Side-chain replacements in a minibinder against protein-L-isoaspartate O-methyltransferase

The target was a bacterial protein-L-isoaspartate O-methyltransferase.

Target sequence: MSRLVNNLIKDGYLRTDRIIDAFSEISRIEFVPKEFELQAEADVALPIGYGQTISQPLTVALMFELLDPQEDQKILDVGSGSGWTTALLSYIVGEKGKVIAIERKEELKKIGERNVDKFKYVKNNRARFFSGDGSLGFPQEAPFDRILVSAETENIPEELKKQLKIGGKMVLPAGNSIWYLEKKNETEFIKEEYGGFSFVPLVINQ

Starting binder: QTLLEFIKLLVELYEKMKKQFEEAKKDPDATEEELEFYERYLPQLKKQLENNVRRERRRQEAERRRRRRRRR

Structure prediction before any mutation:
């Protein structure tokens, strides 16, 4: 187990066994540009080109614990970037699950797809990559058990809310916070805000 | 990896990225998107560095208090 994973557990950011296993088996170095490989095990966001980063591990850990991805689920990963979150999700959902990854920039999508396929998840059709506007989701495979959004948005996209299963969960960054949504029925969501430094949930019904 | 080792890596990364930004500002081929990336990324990295320096100071203070209590 890497020092990064051990520190995330020690500091209380990784707690769920299936998520810990994913972080342990899917090494971040496989998604980091060569120029930054010395920082691959560091808890810091790193540039990946195209105006994007591979996210800080602490942030990803917090988002995954809120998202609570499960074996056999169908999951939408919006803003797949380097492919790291897509690979983590692909590990968790297993051979009966599926991850749909959306990246706006075609060149970055290809990079992420290549990185994820180091684990054979693209070849085995567990992960599928598309370029496009992630705020529109991917209706062809909807509804999803989980939706992860790694790109900050001004508003929660209505199309993503529609594409979430009843009982499904969505996690997205906004400002200095992480937002959690759980779909109660076609019109009601539990909405909670988790501050970057406070971790005080605010339950907001919409 | 100790907190001090992590801080050293953050300093090295910050200085590297600062240098790259200065070079990009002089590059006629640099895109607006590239420059905006540095303007967004560098303050975030600096904030993370400062937070961890404060965390290390608190860790050292707590260790000094524990040592004084044990000596009693």
């Amino acid at each position: 187990m890497s020092r990064l994973v051990n520190n995330l557990i020690k500091d209380g950011y990784l707690r769920t066994d299936r998520i810990i296993d994913a972080f342990s088996e899917i090494s971040r170095i496989e998604f980091v540009p060569k120029e930054f490989e010395l920082q691959a095990e560091a808890d810091v966001a790193l540039p990946i080109g195209y105006g994007q980063t591979i996210s800080q591990p602490l942030t990803v850990a917090l988002m995954f614990e809120l998202l609570d991805p499960q074996e056999d689920q169908k999951i939408l990963d919006v803003g797949s970037g380097s492919g790291w979150t897509t690979a983590l999700l692909s590990y968790i959902v297993g051979e009966k699950g599926k991850v749909i990854a959306i990246e706006r920039k075609e060149e970055l999508k290809k990079i992420g797809e290549r990185n994820v396929d180091k684990f054979k998840y693209v070849k085995n059709n567990r992960a599928r990559f598309f370029s496009g506007d992630g705020s529109l989701g991917f209706p062809q495979e909807a509804p999803f058990d989980r939706i992860l959004v790694s790109a900050e948005t001004e508003n929660i996209p209505e199309e993503l809310k529609k594409q979430l299963k009843i009982g499904g969960k969505m996690v997205l960054p906004a400002g200095n916070s992480i937002w959690y949504l759980e779909k109660k029925n076609e019109t009601e969501f539990i909405k909670e805000e988790y501050g970057g430094f406070s971790f005080v949930p605010l339950v907001i019904n919409q | 990896q100790t907190l001090l080792e992590f801080i050293k890596l953050l300093v090295e990364l910050y200085e590297k990225m600062k240098k790259q930004f200065e070079e990009a500002k002089k590059d006629p081929d640099a895109t607006e998107e590239e420059l905006e990336f540095y303007e967004r990324y560098l303050p975030q990295l600096k904030k993370q560095l400062e937070n961890n320096v404060r965390r290390e100071r608190r860790r050292q203070e707590a260790e000094r208090r524990r040592r004084r209590r044990r000596r009693r």

Nothing was measured at the bench; all structures and outcomes here came from computational prediction.

The first trial, Q1M in the binder's N-terminal loop, outperformed the starting design in silico. The glutamine had rested against target R3, whereas methionine only grazed it, and binder R55 lost its salt bridge to target D11. These contacts did not explain the gain. The variant became the running best, the base for further trials until something surpassed it.

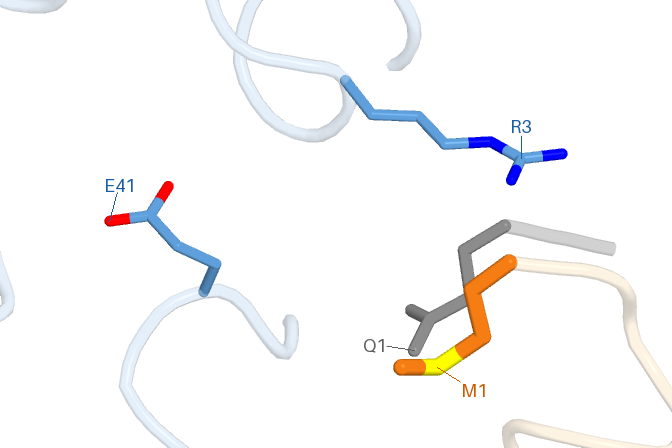
Q1M beside target R3 and E41, with the old side chain in gray, the new one in orange and target residues in blue. The close-ups each come from a single predicted structure, whose polar contacts are dashed; the text counts only contacts that most of the models share.

With T2I, in the same loop, the modelled interface deteriorated. Threonine had made no consistent contact. Isoleucine reached target R3, but binder L9 came away from target A42, possibly a poor exchange. T2 stayed.

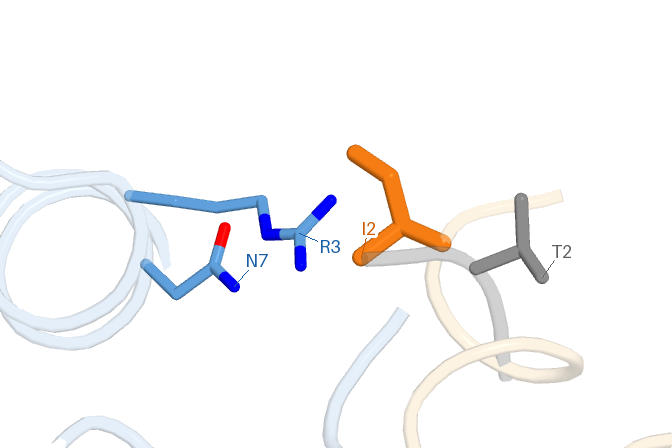
T2I with target R3 and N7.

The combination of L10F, L13A, E33S and Q48A underperformed in silico and was dropped. In the first helix, L10 had lain against target V44, and L13 against target F36, V44 and L46. In the second, E33 had formed a salt bridge with target K105, and Q48 a hydrogen bond to the backbone of target D43. All of this vanished as the binder adopted a different pose, with F10 against target G196 and V200. Removing hydrophobic and polar anchors together probably unseated it, though no single replacement could be blamed.

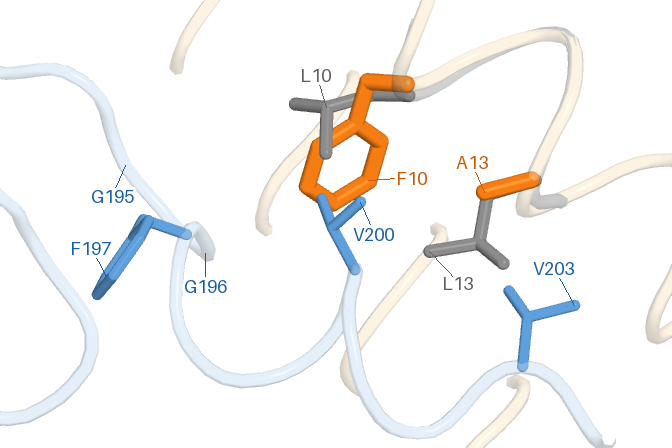
L13A and L10F near target G195, G196, F197, V200 and V203, with the old binder superimposed on the new pose.

Pairing F6R with M17Y in the first helix also made the modelled interface deteriorate. F6 had covered target A42 and D43, while arginine lay along D43 and V44. Tyrosine kept the methionine's contact with target P47 but not with F36. The pose shifted, and despite new contacts elsewhere, binder L13 lost target F36 and V44. That loss of hydrophobic packing may have been the cost, and neither replacement was kept.

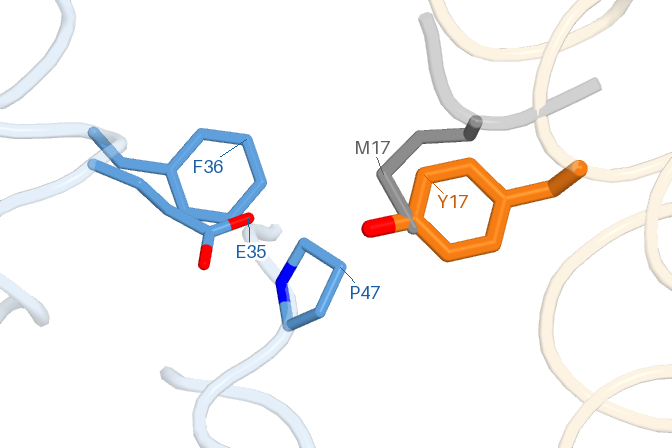
M17Y with target E35, F36 and P47.

R69P left the modelled interface essentially unchanged and was not adopted. Neither residue engaged the target. Proline disrupts helices, but this close to the C-terminus it presumably disturbed little that mattered.

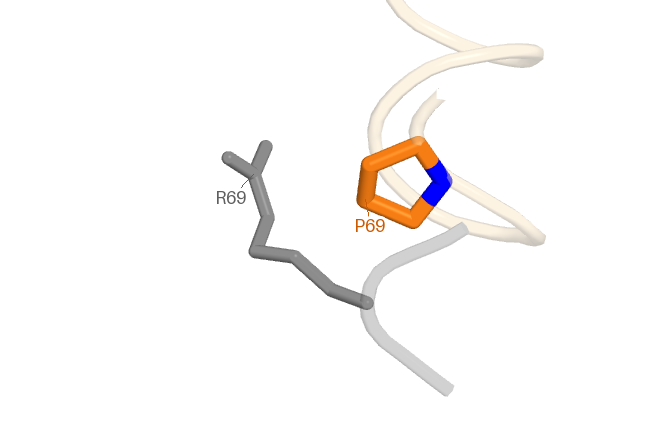
R69P, with the old binder superimposed on the new pose and no target residue near enough to draw.

L9E, in the first helix, underperformed the running best in silico. Leucine had nestled against target Q39 and A42, and glutamate held neither. A carboxylate is costly to bury and probably suited this spot poorly, so L9 remained.

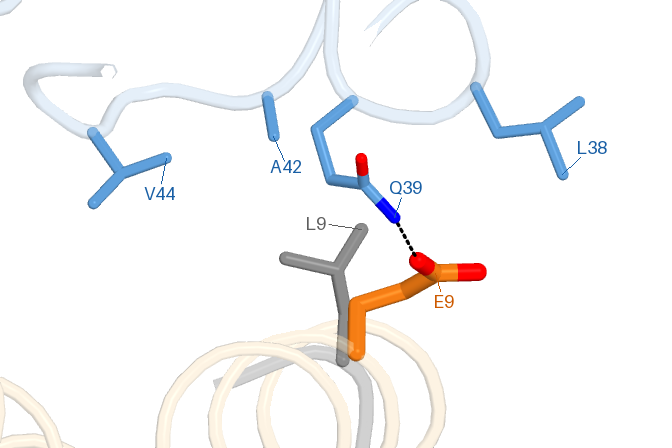
L9E with target L38, Q39, A42 and V44.

When F37Y and R40Q were made together in the second helix, the modelled interface deteriorated sharply. F37 had sat against target P47, G51 and T53, and R40 had hydrogen-bonded to the G51 backbone. The variant could not be placed reliably and was discarded. The added hydroxyl may have crowded the site, or glutamine may have been too short to reach; the trial did not separate them.

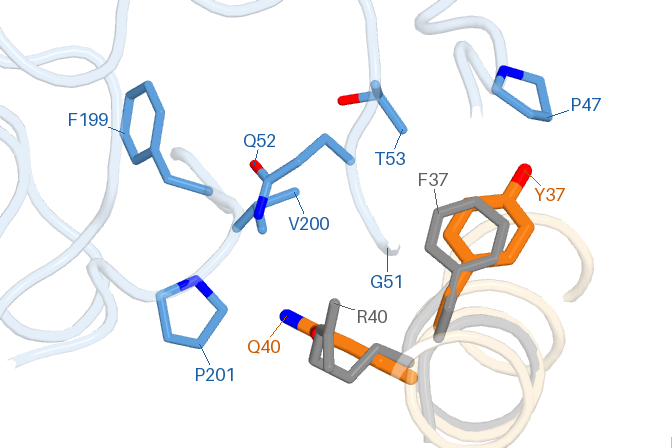
F37Y and R40Q near target P47, G51, Q52, T53 and F199 to P201, with the variant superimposed on the earlier pose.

Y41Q, one turn along, underperformed by a wide margin in silico. The tyrosine had lain against target A45, P47 and T53 while hydrogen-bonding to the A45 backbone. With glutamine, no dependable binding mode was predicted. Glutamine can form hydrogen bonds but offers no broad, rigid face, which suggested that the ring mattered. Y41 was retained.

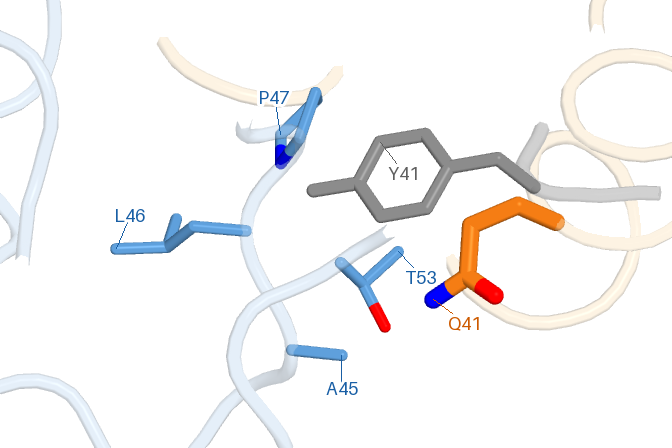
Y41Q with target A45, L46, P47 and T53.

F6Q together with K47A improved the modelled interface. Where phenylalanine had simply leaned on target A42 and D43, glutamine hydrogen-bonded to the D43 backbone. Position 47, in the second helix, had no persistent contact before or after. The binder also gained a backbone hydrogen bond from M1 to target N7 and a salt bridge from E5 to target R3, while L13 picked up target Q39 as L9 released it. These polar links plausibly helped, although credit belonged to the pair, and both were carried into the new running best.

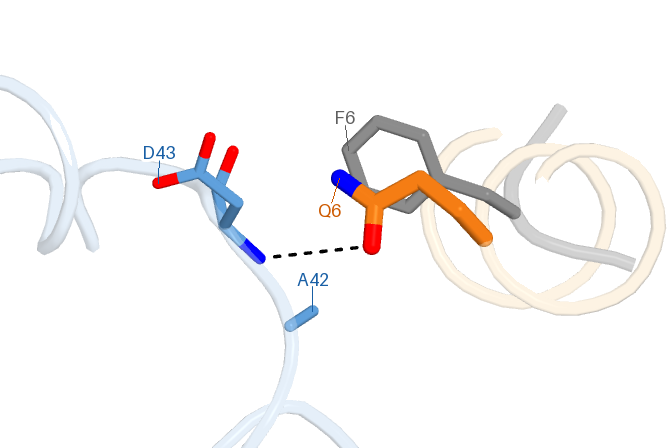
F6Q with target A42 and D43.

After L45Y, in the second helix, the modelled interface deteriorated markedly. Leucine had only brushed target V44, and tyrosine pressed against it. The pose moved, however, and binder Q6 lost its bond to the target D43 backbone, even as R55 regained target D11. The ring was probably too large for the space, and L45 stayed.

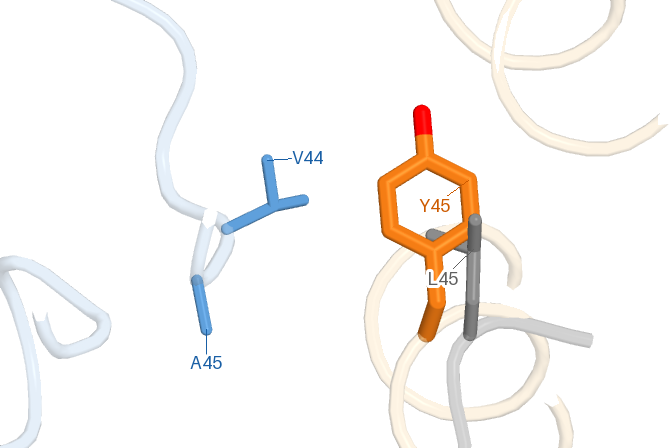
L45Y with target V44 and A45.

The first-helix pair Q6R and E12L fell far short of the running best in silico and was rejected. Q6 had bonded to the target D43 backbone, while E12 had just skimmed target Q39. No reliable pose emerged. Arginine might seem a natural partner for an aspartate, but the existing bond was to the main chain, where reach and geometry probably counted more than charge. E12L could also have contributed.

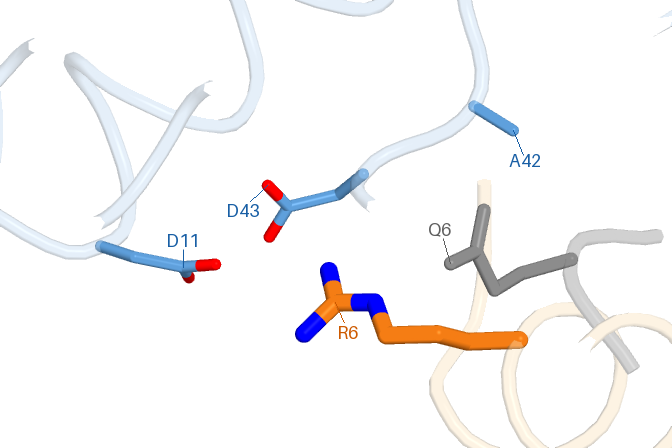
Q6R with target D11, A42 and D43.

Combining M1D, E5D, L9I and Q48K underperformed heavily in silico. Aspartate at position 1 touched target R3 but gave up the methionine's hold on target N7, E41 and A42. The shorter acid at position 5 lost the salt bridge to R3, and isoleucine at 9 traded target A42 for Q39. K48 preserved the bond to the target D43 backbone and added contact with V44, but binder Q6 lost its own bond to D43. The damage seemed to center on the binder's N-terminal end, and the set was dropped.

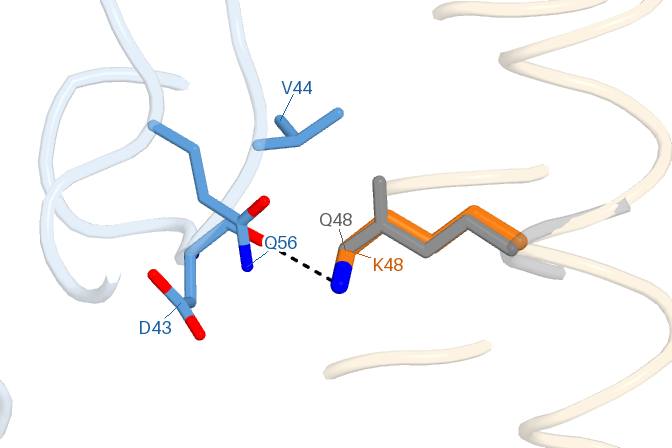
Q48K with target D43, V44 and Q56.

Q6I alone caused a severe deterioration of the modelled interface. Isoleucine has no side-chain group to replace the glutamine's hydrogen bond to the target D43 backbone, and the binder no longer found a convincing position. Since phenylalanine had been tolerated earlier, branching close to the helix backbone may have hurt as well. Q6 was kept.

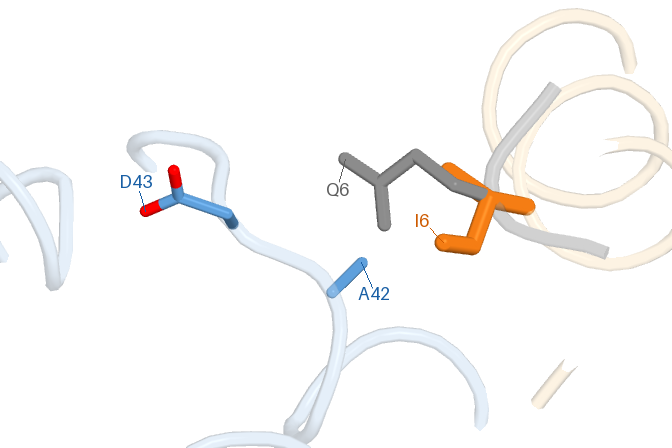
Q6I with target A42 and D43.

A variant with L10E, M17V, Q20Y and Q44N outperformed the running best in silico and took its place. In the first helix, glutamate gave up the leucine's contact with target V44 and only grazed D43. Valine kept target F36 but released P47, and tyrosine exchanged the glutamine's hydrogen bond to target E35 for contact with F36. In the second helix, asparagine lost a faint contact with target S198. Binder L9 gained a backbone hydrogen bond to target Q39, and F37 reached target Q52. Aromatic packing around F36 was an appealing explanation, but no replacement was tested alone.

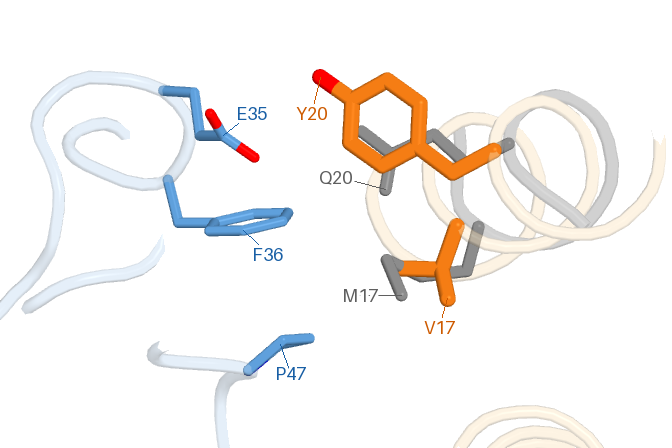
M17V and Q20Y with target E35, F36 and P47.

With E5F, L9Y, L13F and Q48M, the modelled interface deteriorated badly, leaving the running best in place. E5 had paired with target R3, L9 had engaged target Q39 and A42, L13 had fitted among target F36, Q39, V44 and L46, and Q48 had bonded to the target D43 backbone. The variant had no trustworthy pose. Bulky rings may have overfilled the leucine sites just as polar anchors were removed.

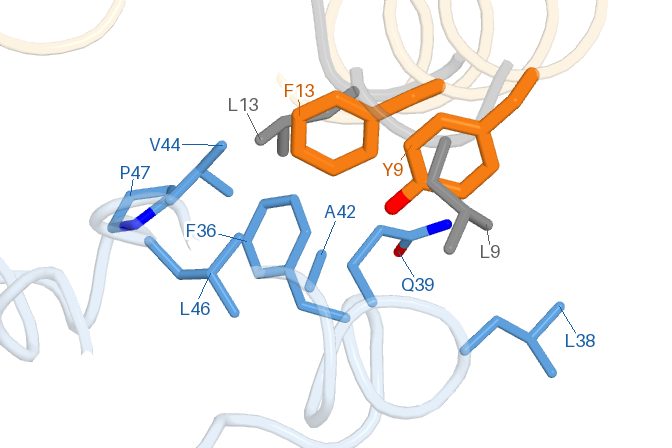
L13F and L9Y with target F36, L38, Q39, A42, V44, L46 and P47.

N51Y, in the second helix, performed about as well as the running best in silico and was not taken forward. Asparagine had been in marginal contact with target V203 and I204, and tyrosine established no lasting contact. The position appeared peripheral.

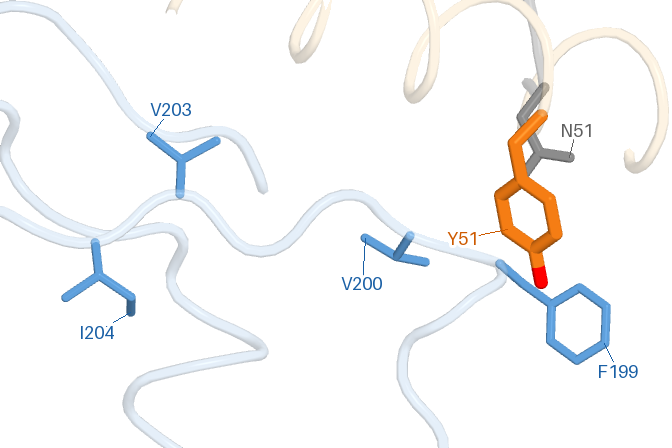
N51Y with target F199, V200, V203 and I204.

E10A, in the first helix, greatly underperformed in silico. Glutamate had scarcely reached target D43 and alanine made no regular contact, so the direct contacts did not account for so large an effect. Binder Q6 lost its packing against D43, and M1 moved from target A42 to E41, hinting at an indirect role in seating the helix. E10 stayed.

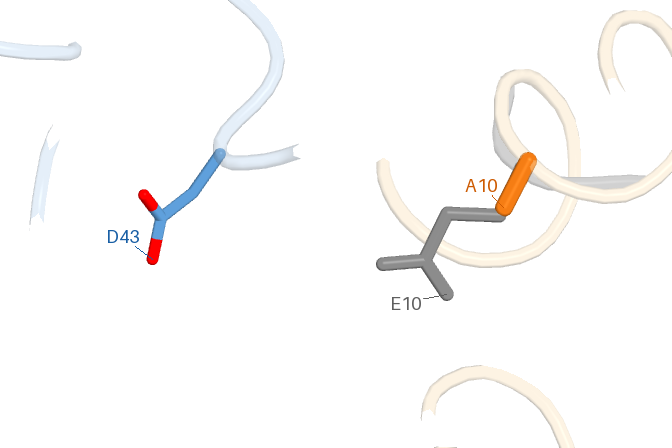
E10A with target D43.

M1Q, Y41F, R55A and R58H together made the modelled interface deteriorate and were not kept. Glutamine lost the methionine's backbone hydrogen bond to target N7 and its contact with A42. Phenylalanine preserved packing with target A45, P47 and T53 but, lacking the hydroxyl, could not bond to the A45 backbone. In the second helix, R55 had lain against target Q206 and R58 had bonded to its backbone; neither substitute reached it. Any of these losses could have contributed.

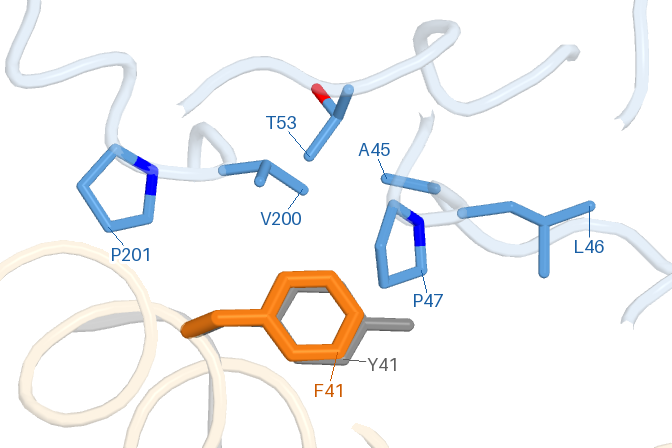
Y41F with target A45, L46, P47, T53, V200 and P201.

The best design overall carried Q1M, F6Q, L10E, M17V, Q20Y, Q44N and K47A. It far outperformed the starting binder in silico, and its interface was predicted with confidence.

Final binder: MTLLEQIKLEVELYEKVKKYFEEAKKDPDATEEELEFYERYLPNLKAQLENNVRRERRRQEAERRRRRRRRR

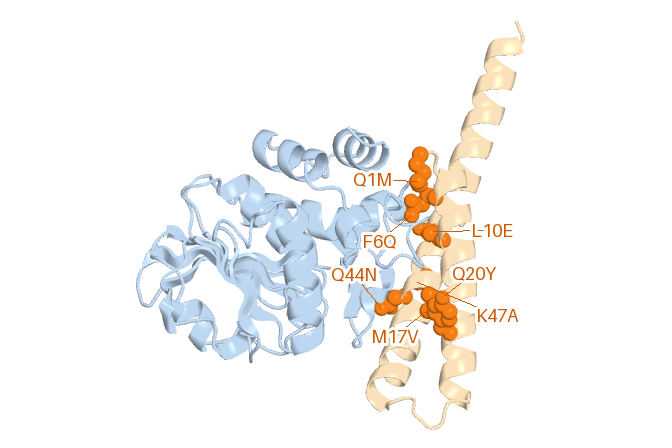
The final complex, with the target in pale blue, the binder in pale orange and side chains that differ from the start as orange spheres.

For this target, the predictions favored close-fitting nonpolar side chains supported by hydrogen bonds to its backbone. On the first helix, that meant leucines at 9 and 13 against the target's F36 to L46 stretch, with V17 and Y20 meeting F36. On the second, it meant F37 and Y41 over target P47 and T53, with Y41 also bonding to the A45 backbone. The preferred polar arrangement had glutamines at 6 and 48 on the target D43 backbone, glutamates at 5 and 33 opposite target R3 and K105, and arginines at 55 and 58 by target Q206. Methionine at 1 and glutamate at 10 were favored for less obvious reasons.

Single replacements argued against isoleucine at 2 or 6, an acid at 9, alanine at 10, glutamine at 41 and tyrosine at 45. Combined ones suggested, less firmly, avoiding arginine at 6, aromatic rings at 9 and 13, and changing 37 and 40 together. The replacements tried at 51 and 69 made little predicted difference.